# Changing a minibinder against a DUF4252 domain-containing protein

The target is a DUF4252 domain-containing protein from Oxalobacteraceae.

Target sequence: MRTLTRPILLFAVLAAAASARAGSPDGLNLVAIAAPSAASYAGALQRFVRHARDSGVQCGEYALNLAILHTVPPAQLTSELALQALHDKAKRKQLGRLLTGFRDKSVERGFDAALAYEVRQGQLRLYGISGASDEQPVVVTLPVAAAARQERFDVAACKAVASLPVLAEP

Starting binder sequence: MGFFSDDKDFEEEVKEFVDELEKNIKKYKDNPKLVKELLKELIEVLKELKEYYDEKGEEAKFKPYEEKYKAYEKLLAKQ

The predicted pose of the binder on its target:
């Protein structure tokens, strides 16, 4: 028996995806949308992004060495809208327009993506919603107790970032 | 080598997470549905910590949490 349940093998995917999506010099401008049920994971997400930035981690096609995470979303970016956007293409387009329409103080452009997360039925659910694409998001799940460990949280968060649809054309 | 994934990191991370959950339960005390969900999360994390100590043969280290765990189970049952 072998354990094939391992993190996405990033360096093979990185080589192919990097050549297709390289050329974003500004880094990811991310906003967190936490449901109240997942409020306790806000610190873990901040630590993930900080660690990924400091270590130059790449999640799928996305280099995180210049990533910025905004932990207080604008009022219009609610967890309710993010959940609706997971299942409804029109709501996903609406959220995408809101993401690209905001300006933050450190970047003169909108957010590239939202990282939304909630707890449901004992599972932390993480997903990314792109400002540039209305493709169906991939939901990454893990048990609440496992997600309390930073290393397990980091793997899930990186997988959620890696699963973001194309943010820029090749 | 350079891996720092050890037992101390697990205990500290889980203890800090328990503290965050308790803080949020107090913060959202006027929202019963949310408190119920947060209590479920807290109980699951405490179960994982208990199993961790049991597997290491260090059951006594869970003792400071025992009364708290029972109190949270009772509180959840009332929700």
């Amino acid at each position: 028996m072998r354990t094939l349940t391992r993190p996405i093998l990033l360096f093979a995917v990185l080589a192919a995806a990097a050549s297709a999506r390289a050329g974003s010099p500004d880094g990811l401008n991310l906003v967190a949308i936490a449901a109240p049920s997942a409020a306790s994971y806000a610190g873990a997400l901040q630590r993930f992004v900080r660690h990924a930035r400091d270590s130059g981690v790449q999640c799928g096609e996305y280099a995180l060495n210049l990533a910025i995470l905004h932990t207080v979303p604008p009022a219009q970016l609610t967890s309710e809208l993010a959940l609706q956007a997971l299942h409804d293409k029109a709501k996903r387009k609406q959220l995408g327009r809101l993401l690209t329409g905001f300006r933050d103080k450190s970047v003169e452009r909108g957010f590239d993506a939202a990282l939304a997360y909630e707890v449901r039925q004992g599972q932390l659910r993480l997903y990314g919603i792109s400002g540039a694409s209305d493709e169906q998001p991939v939901v990454v799940t893990l048990p609440v107790a496992a997600a309390a460990r930073q290393e397990r949280f980091d793997v899930a968060a990186c997988k959620a970032v890696a699963s973001l649809p194309v943010l820029a054309e090749p | 080598m350079g891996f720092f994934s050890d037992d101390k990191d697990f205990e500290e991370e889980v203890k800090e997470f328990v503290d965050e959950l308790e803080k949020n339960i107090k913060k959202y005390k006027d929202n019963p549905k949310l408190v119920k969900e947060l209590l479920k999360e807290l109980i699951e994390v405490l179960k994982e910590l208990k199993e961790y100590y049991d597997e290491k043969g260090e059951e006594a280290k869970f003792k400071p949490y025992e009364e708290k765990y029972k109190a949270y189970e009772k509180l959840l049952a009332k929700q």

All structures described here are computed models of the binder with its target, so every outcome is a prediction rather than a measurement.

## Step 1: L34M

L34, in the binder's second helix, rests against target loop residues P36 and S37. Does methionine here make a better binder than the parent, meaning the best design so far?

No, it is predicted to be a far poorer binder, with no reliable placement on the target. Branched leucine may fit this loop in a way that flexible methionine does not.

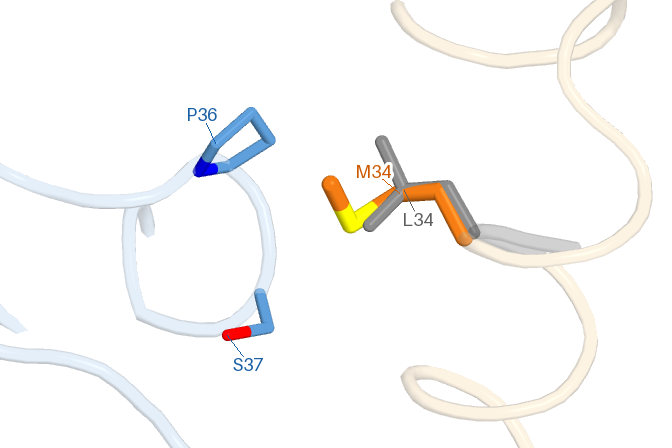
L34M overlaid on the parent's pose, with the old side chain gray, the new one orange and target P36 and S37 blue. Dashes in these pictures mark polar contacts in a single prediction; the description keeps to bonds found in a majority of the models.

## Step 2: E13A

In the binder's first helix, E13 touches target Q150 and hydrogen-bonds to its backbone. Would you expect alanine to help engagement?

No, it is predicted to hinder engagement severely, and no convincing complex forms. Alanine's side chain cannot hydrogen-bond, so the change probably removes a polar anchor.

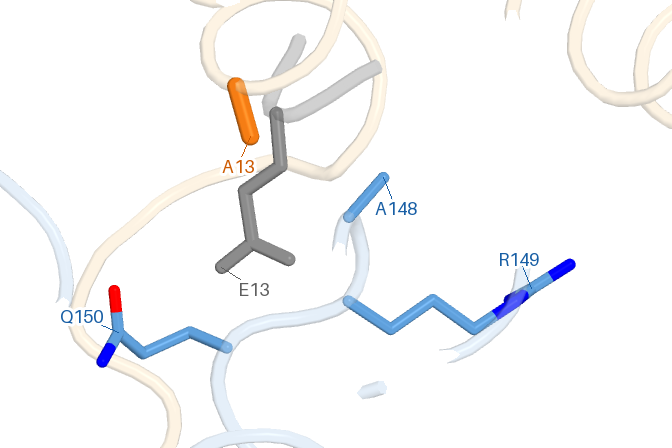
E13A beside target A148, R149 and Q150.

## Step 3: E41N

E41, in the binder's second helix, lies against target V119 and V144. Is asparagine affinity-enhancing, affinity-reducing or neutral?

It is strongly affinity-reducing in the model, leaving the binder's position uncertain. Glutamate's methylene groups may cover these valines better than the shorter asparagine can.

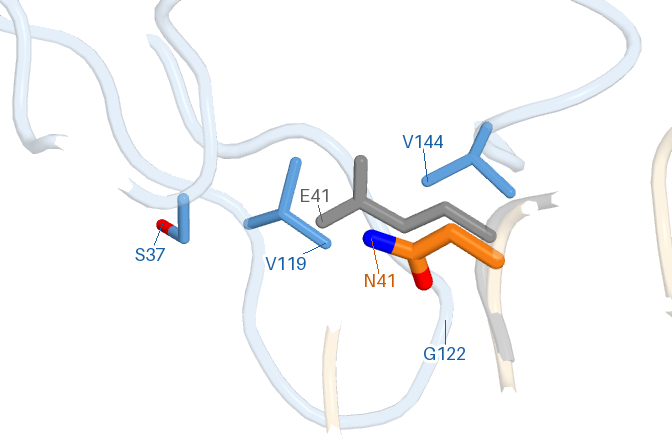
E41N with target S37, V119, G122 and V144.

## Step 4: P64E

P64 sits in the binder's third helix and has no lasting contact with the target. Is glutamate here a change to keep or toss?

Keep it: predicted binding improves greatly, and this variant becomes the parent. E64 makes no steady contact either, but binder V45 now meets target A145. Proline disrupts helical hydrogen bonding, so replacing it may steady the fold and help the interface indirectly.

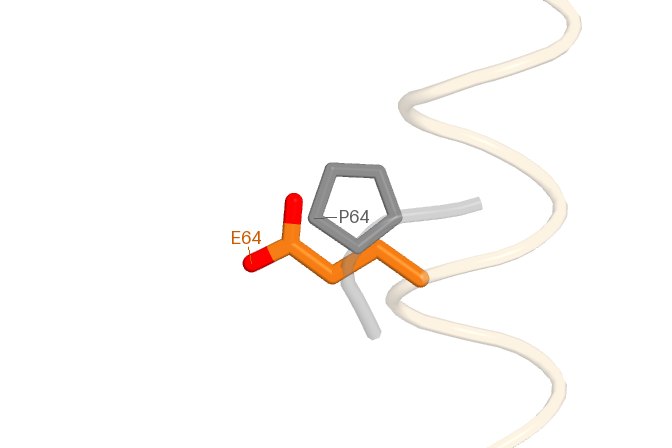
P64E, with no target residue near enough to be drawn.

## Step 5: L34W

In the parent, now carrying P64E, binder L34 touches target P36. Does tryptophan raise affinity, lower it or leave it alone?

It sharply lowers predicted affinity, and the binder finds no dependable position. The large ring may crowd the loop. Since methionine also fares badly, shape seems to matter beyond hydrophobicity.

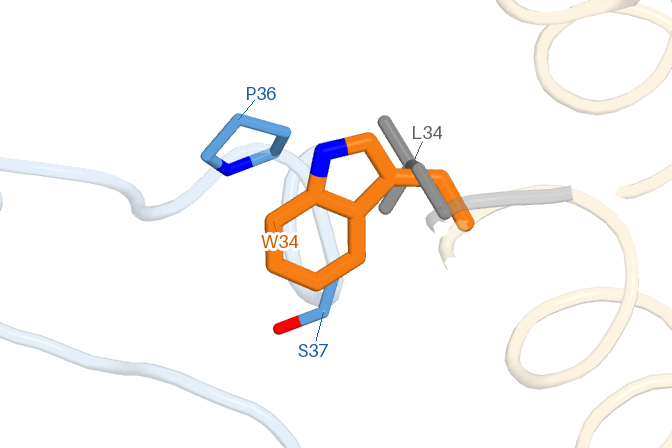
L34W beside target P36 and S37.

## Step 6: D6M

D6 lies in a binder loop, without steady target contact. Does the methionine variant bind more tightly than the parent?

No, predicted binding is essentially unchanged, so D6 stays. M6 does reach target E151, but a nonpolar side chain probably gains little against a charged residue.

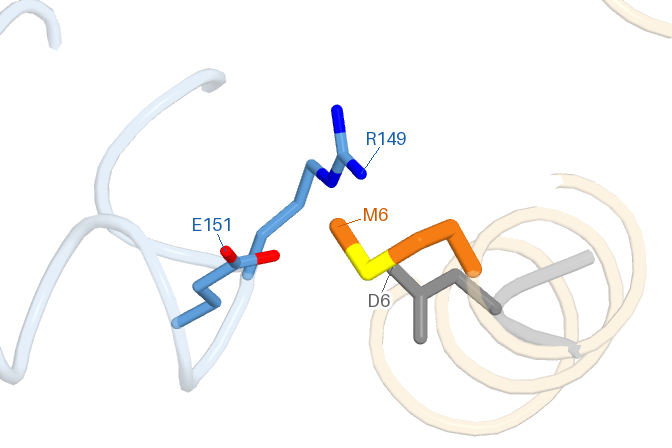
D6M near target R149 and E151.

## Step 7: E41G

Glycine removes the side chain that binder E41 lays against target V119 and V144. Is the result a better binder than the parent?

No, it is modelled as far poorer, with no well-defined complex. As with asparagine, lost reach toward the valines is a likely cause, and glycine may also loosen the helix.

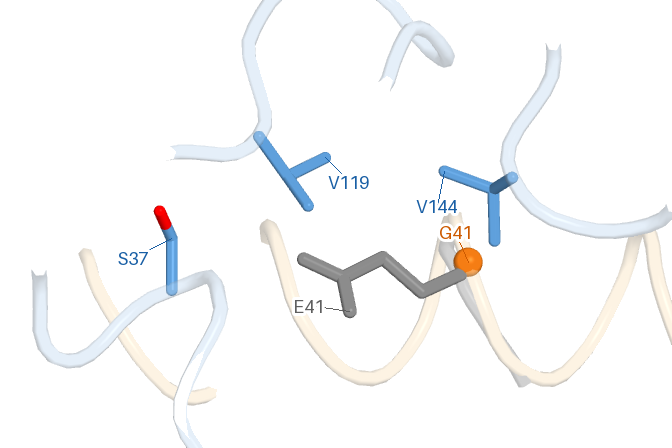
E41G overlaid on the parent's pose, with target S37, V119 and V144.

## Step 8: F17I

F17, in the binder's first helix, nestles against target S40, Y41 and A148. Should isoleucine help the binder engage?

No, predicted engagement suffers badly, and the placement becomes unreliable. The phenyl ring bridges two separate stretches of the target chain, which a shorter, branched side chain probably cannot do.

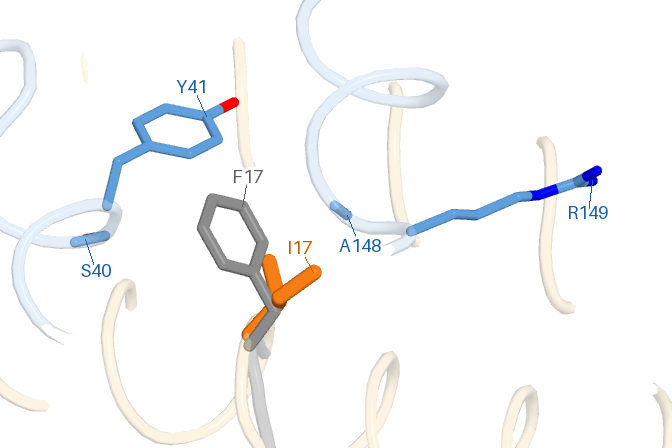
F17I overlaid on the parent's pose, with target S40, Y41, A148 and R149.

## Step 9: F17Q

Glutamine puts an amide where binder F17 meets target S40, Y41 and A148. How would you classify its effect on affinity?

It is predicted to be strongly affinity-reducing, with no trustworthy binding arrangement. An amide can hydrogen-bond, but that apparently does not replace a broad nonpolar face.

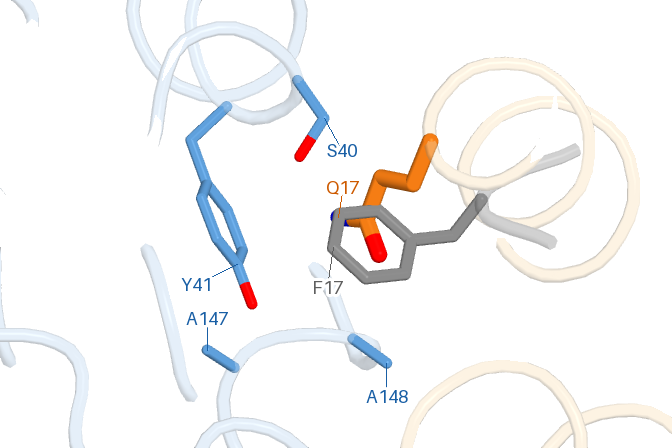
F17Q with target S40, Y41, A147 and A148.

## Step 10: L38F

L38, in the binder's second helix, touches target S37. Should phenylalanine be kept or tossed?

Either would do, as predicted binding is about the same, and the parent retains leucine. F38 touches target A39 as well as S37. There seems to be room for a ring, but little reward for it.

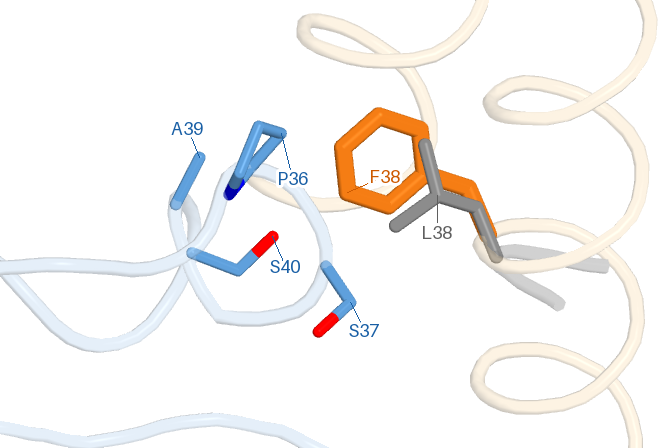
L38F with target P36, S37, A39 and S40.

## Step 11: F17M

Methionine replaces the ring of binder F17, which contacts target S40, Y41 and A148, with a flexible nonpolar chain. Is this affinity-enhancing, affinity-reducing or neutral?

It is heavily affinity-reducing in the prediction, and the binder has no clear seat. Hydrophobicity alone appears insufficient, which points to the ring's size and flatness.

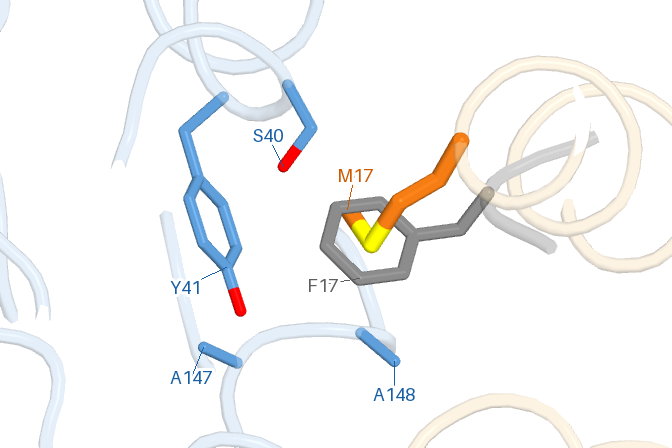
F17M beside target S40, Y41, A147 and A148.

## Step 12: V45D

V45, in the binder's second helix, leans on target A145. Does aspartate make binding tighter than the parent's?

No, computed binding is much weaker, with no credible complex. Placing a charge against alanine's methyl group probably costs hydration without supplying a polar partner.

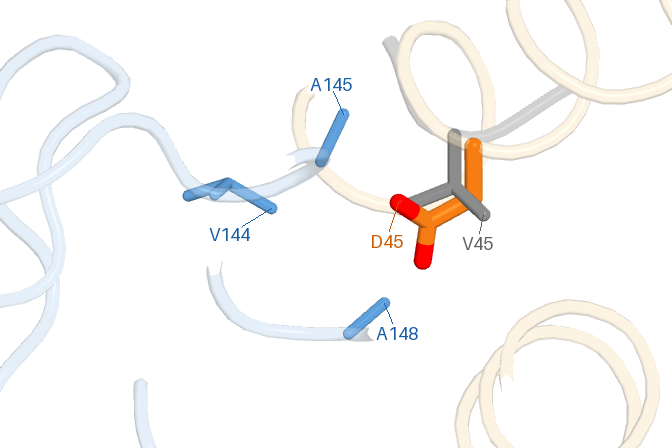
V45D overlaid on the parent's pose, with target V144, A145 and A148.

## Step 13: N24K

N24, in the binder's first helix, hydrogen-bonds to target S40. Is the lysine version a better binder than the parent?

No, it is expected to be far poorer, and its position on the target is unresolved. Lysine is probably too long to reproduce the compact amide's hydrogen bond.

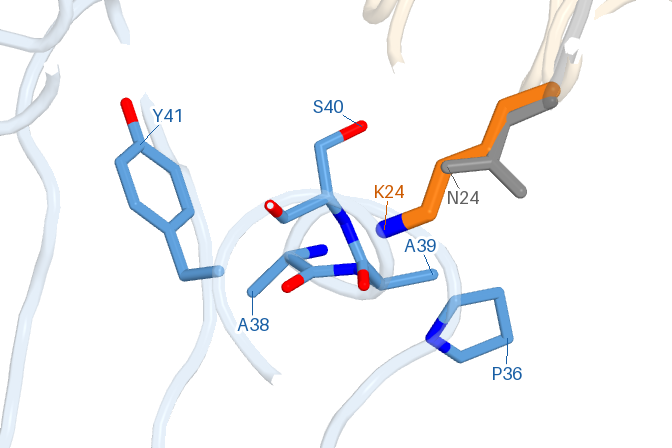
N24K overlaid on the parent's pose, with target P36, A38, A39, S40 and Y41.

## Step 14: F17E

Glutamate brings a negative charge to where binder F17 touches target S40, Y41 and A148. Would you expect it to help engagement?

No, the model has it hindering engagement greatly, with no settled placement. Loss of the ring is the likely cause shared by all the replacements here, and burying a charge may add to the cost.

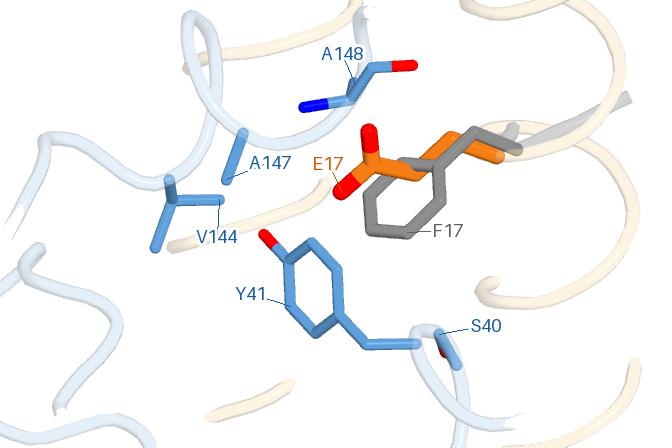
F17E overlaid on the parent's pose, with target S40, Y41, V144, A147 and A148.

## Step 15: E13D

Aspartate shortens binder E13, which touches target Q150 and hydrogen-bonds to its backbone. Does this enhance affinity, reduce it or make no difference?

It enhances predicted affinity, and E13D joins P64E in the parent. D13 keeps both interactions with Q150 and also touches target R149, while binder E16 gains a salt bridge to target R47. Taken with the alanine result, this suggests that the carboxylate matters and that a shorter link seats the helix better.

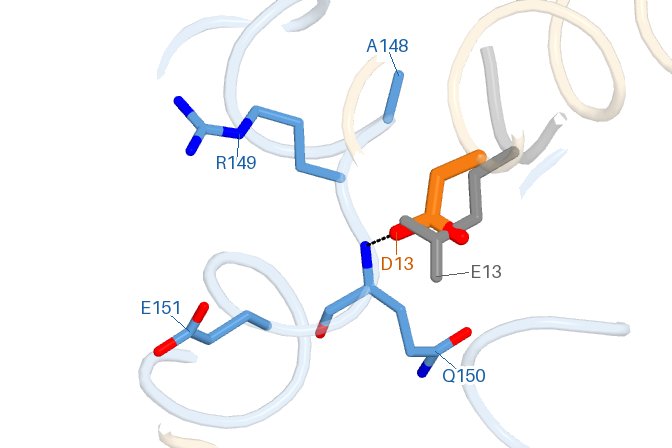
E13D with target A148, R149, Q150 and E151.

## Step 16: E48K

E48, in the binder's second helix, sits against target A145. Lysine reverses its charge: keep or toss?

Toss it, because predicted binding worsens greatly and no reliable complex emerges. Contact with an alanine does not explain a charge preference, though lysine might upset the electrostatics within the binder or across the interface.

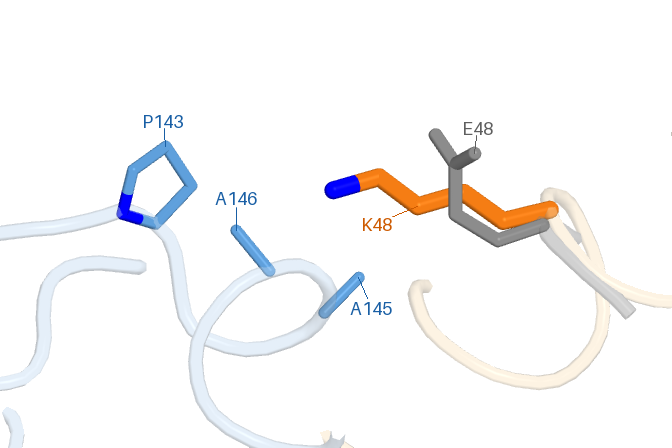
E48K overlaid on the parent's pose, with target P143, A145 and A146.

## Step 17: E16L

E16, in the binder's first helix, forms the salt bridge with target R47. Does the leucine variant bind more tightly than the parent?

No, predicted binding is much weaker, so E16 stays. L16 only grazes R47, and binder D13 loses its contact with target R149. The charge pair may help hold this stretch of helix against the target.

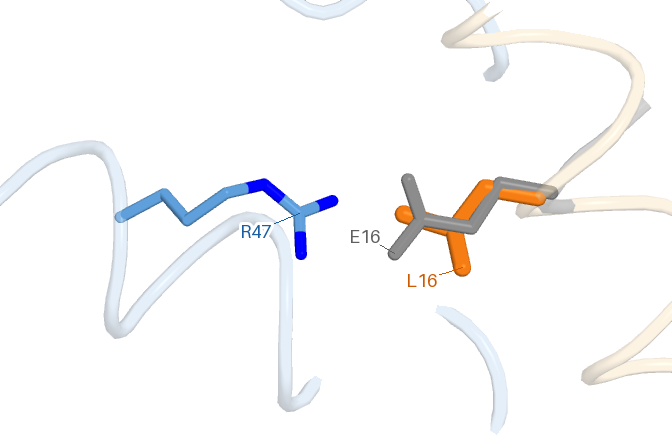
E16L beside target R47.

## The design with P64E and E13D

The best design overall carries P64E and E13D. It is predicted to bind far better than the start, with a confidently modelled interface.

Final binder sequence: MGFFSDDKDFEEDVKEFVDELEKNIKKYKDNPKLVKELLKELIEVLKELKEYYDEKGEEAKFKEYEEKYKAYEKLLAKQ

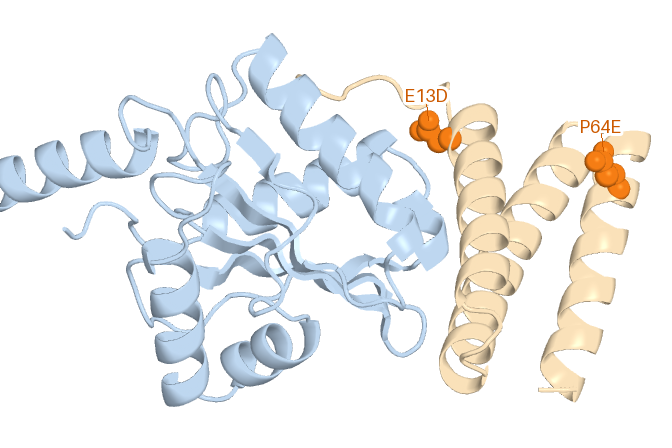
The whole final complex, with the target pale blue, the binder pale orange and the changed side chains, D13 and E64, as orange spheres.

## What this target wants from a binder

The predictions favor an interface carried by two binder helices. On the first, they favor phenylalanine at 17 against target S40, Y41 and A148. They also favor a short acid at 13 for the backbone of target Q150, glutamate at 16 for target R47, and asparagine at 24 for target S40. Binder F10 touches target R149, and binder E20 and L21 touch target S40, but these positions are untested.

On the second helix, the predictions favor leucine at 34 against target P36 and S37, glutamate's reach at 41 toward target V119 and V144, and nonpolar valine at 45 with glutamate at 48 against target A145. Away from the interface, they prefer glutamate to proline at binder position 64.

Extra contact alone brings no predicted gain at binder positions 6 and 38. The models argue against replacing the ring at 17, reshaping 34, shortening 41, putting an acid at 45, reversing the charge at 48, and breaking the polar pairings at 13, 16 and 24.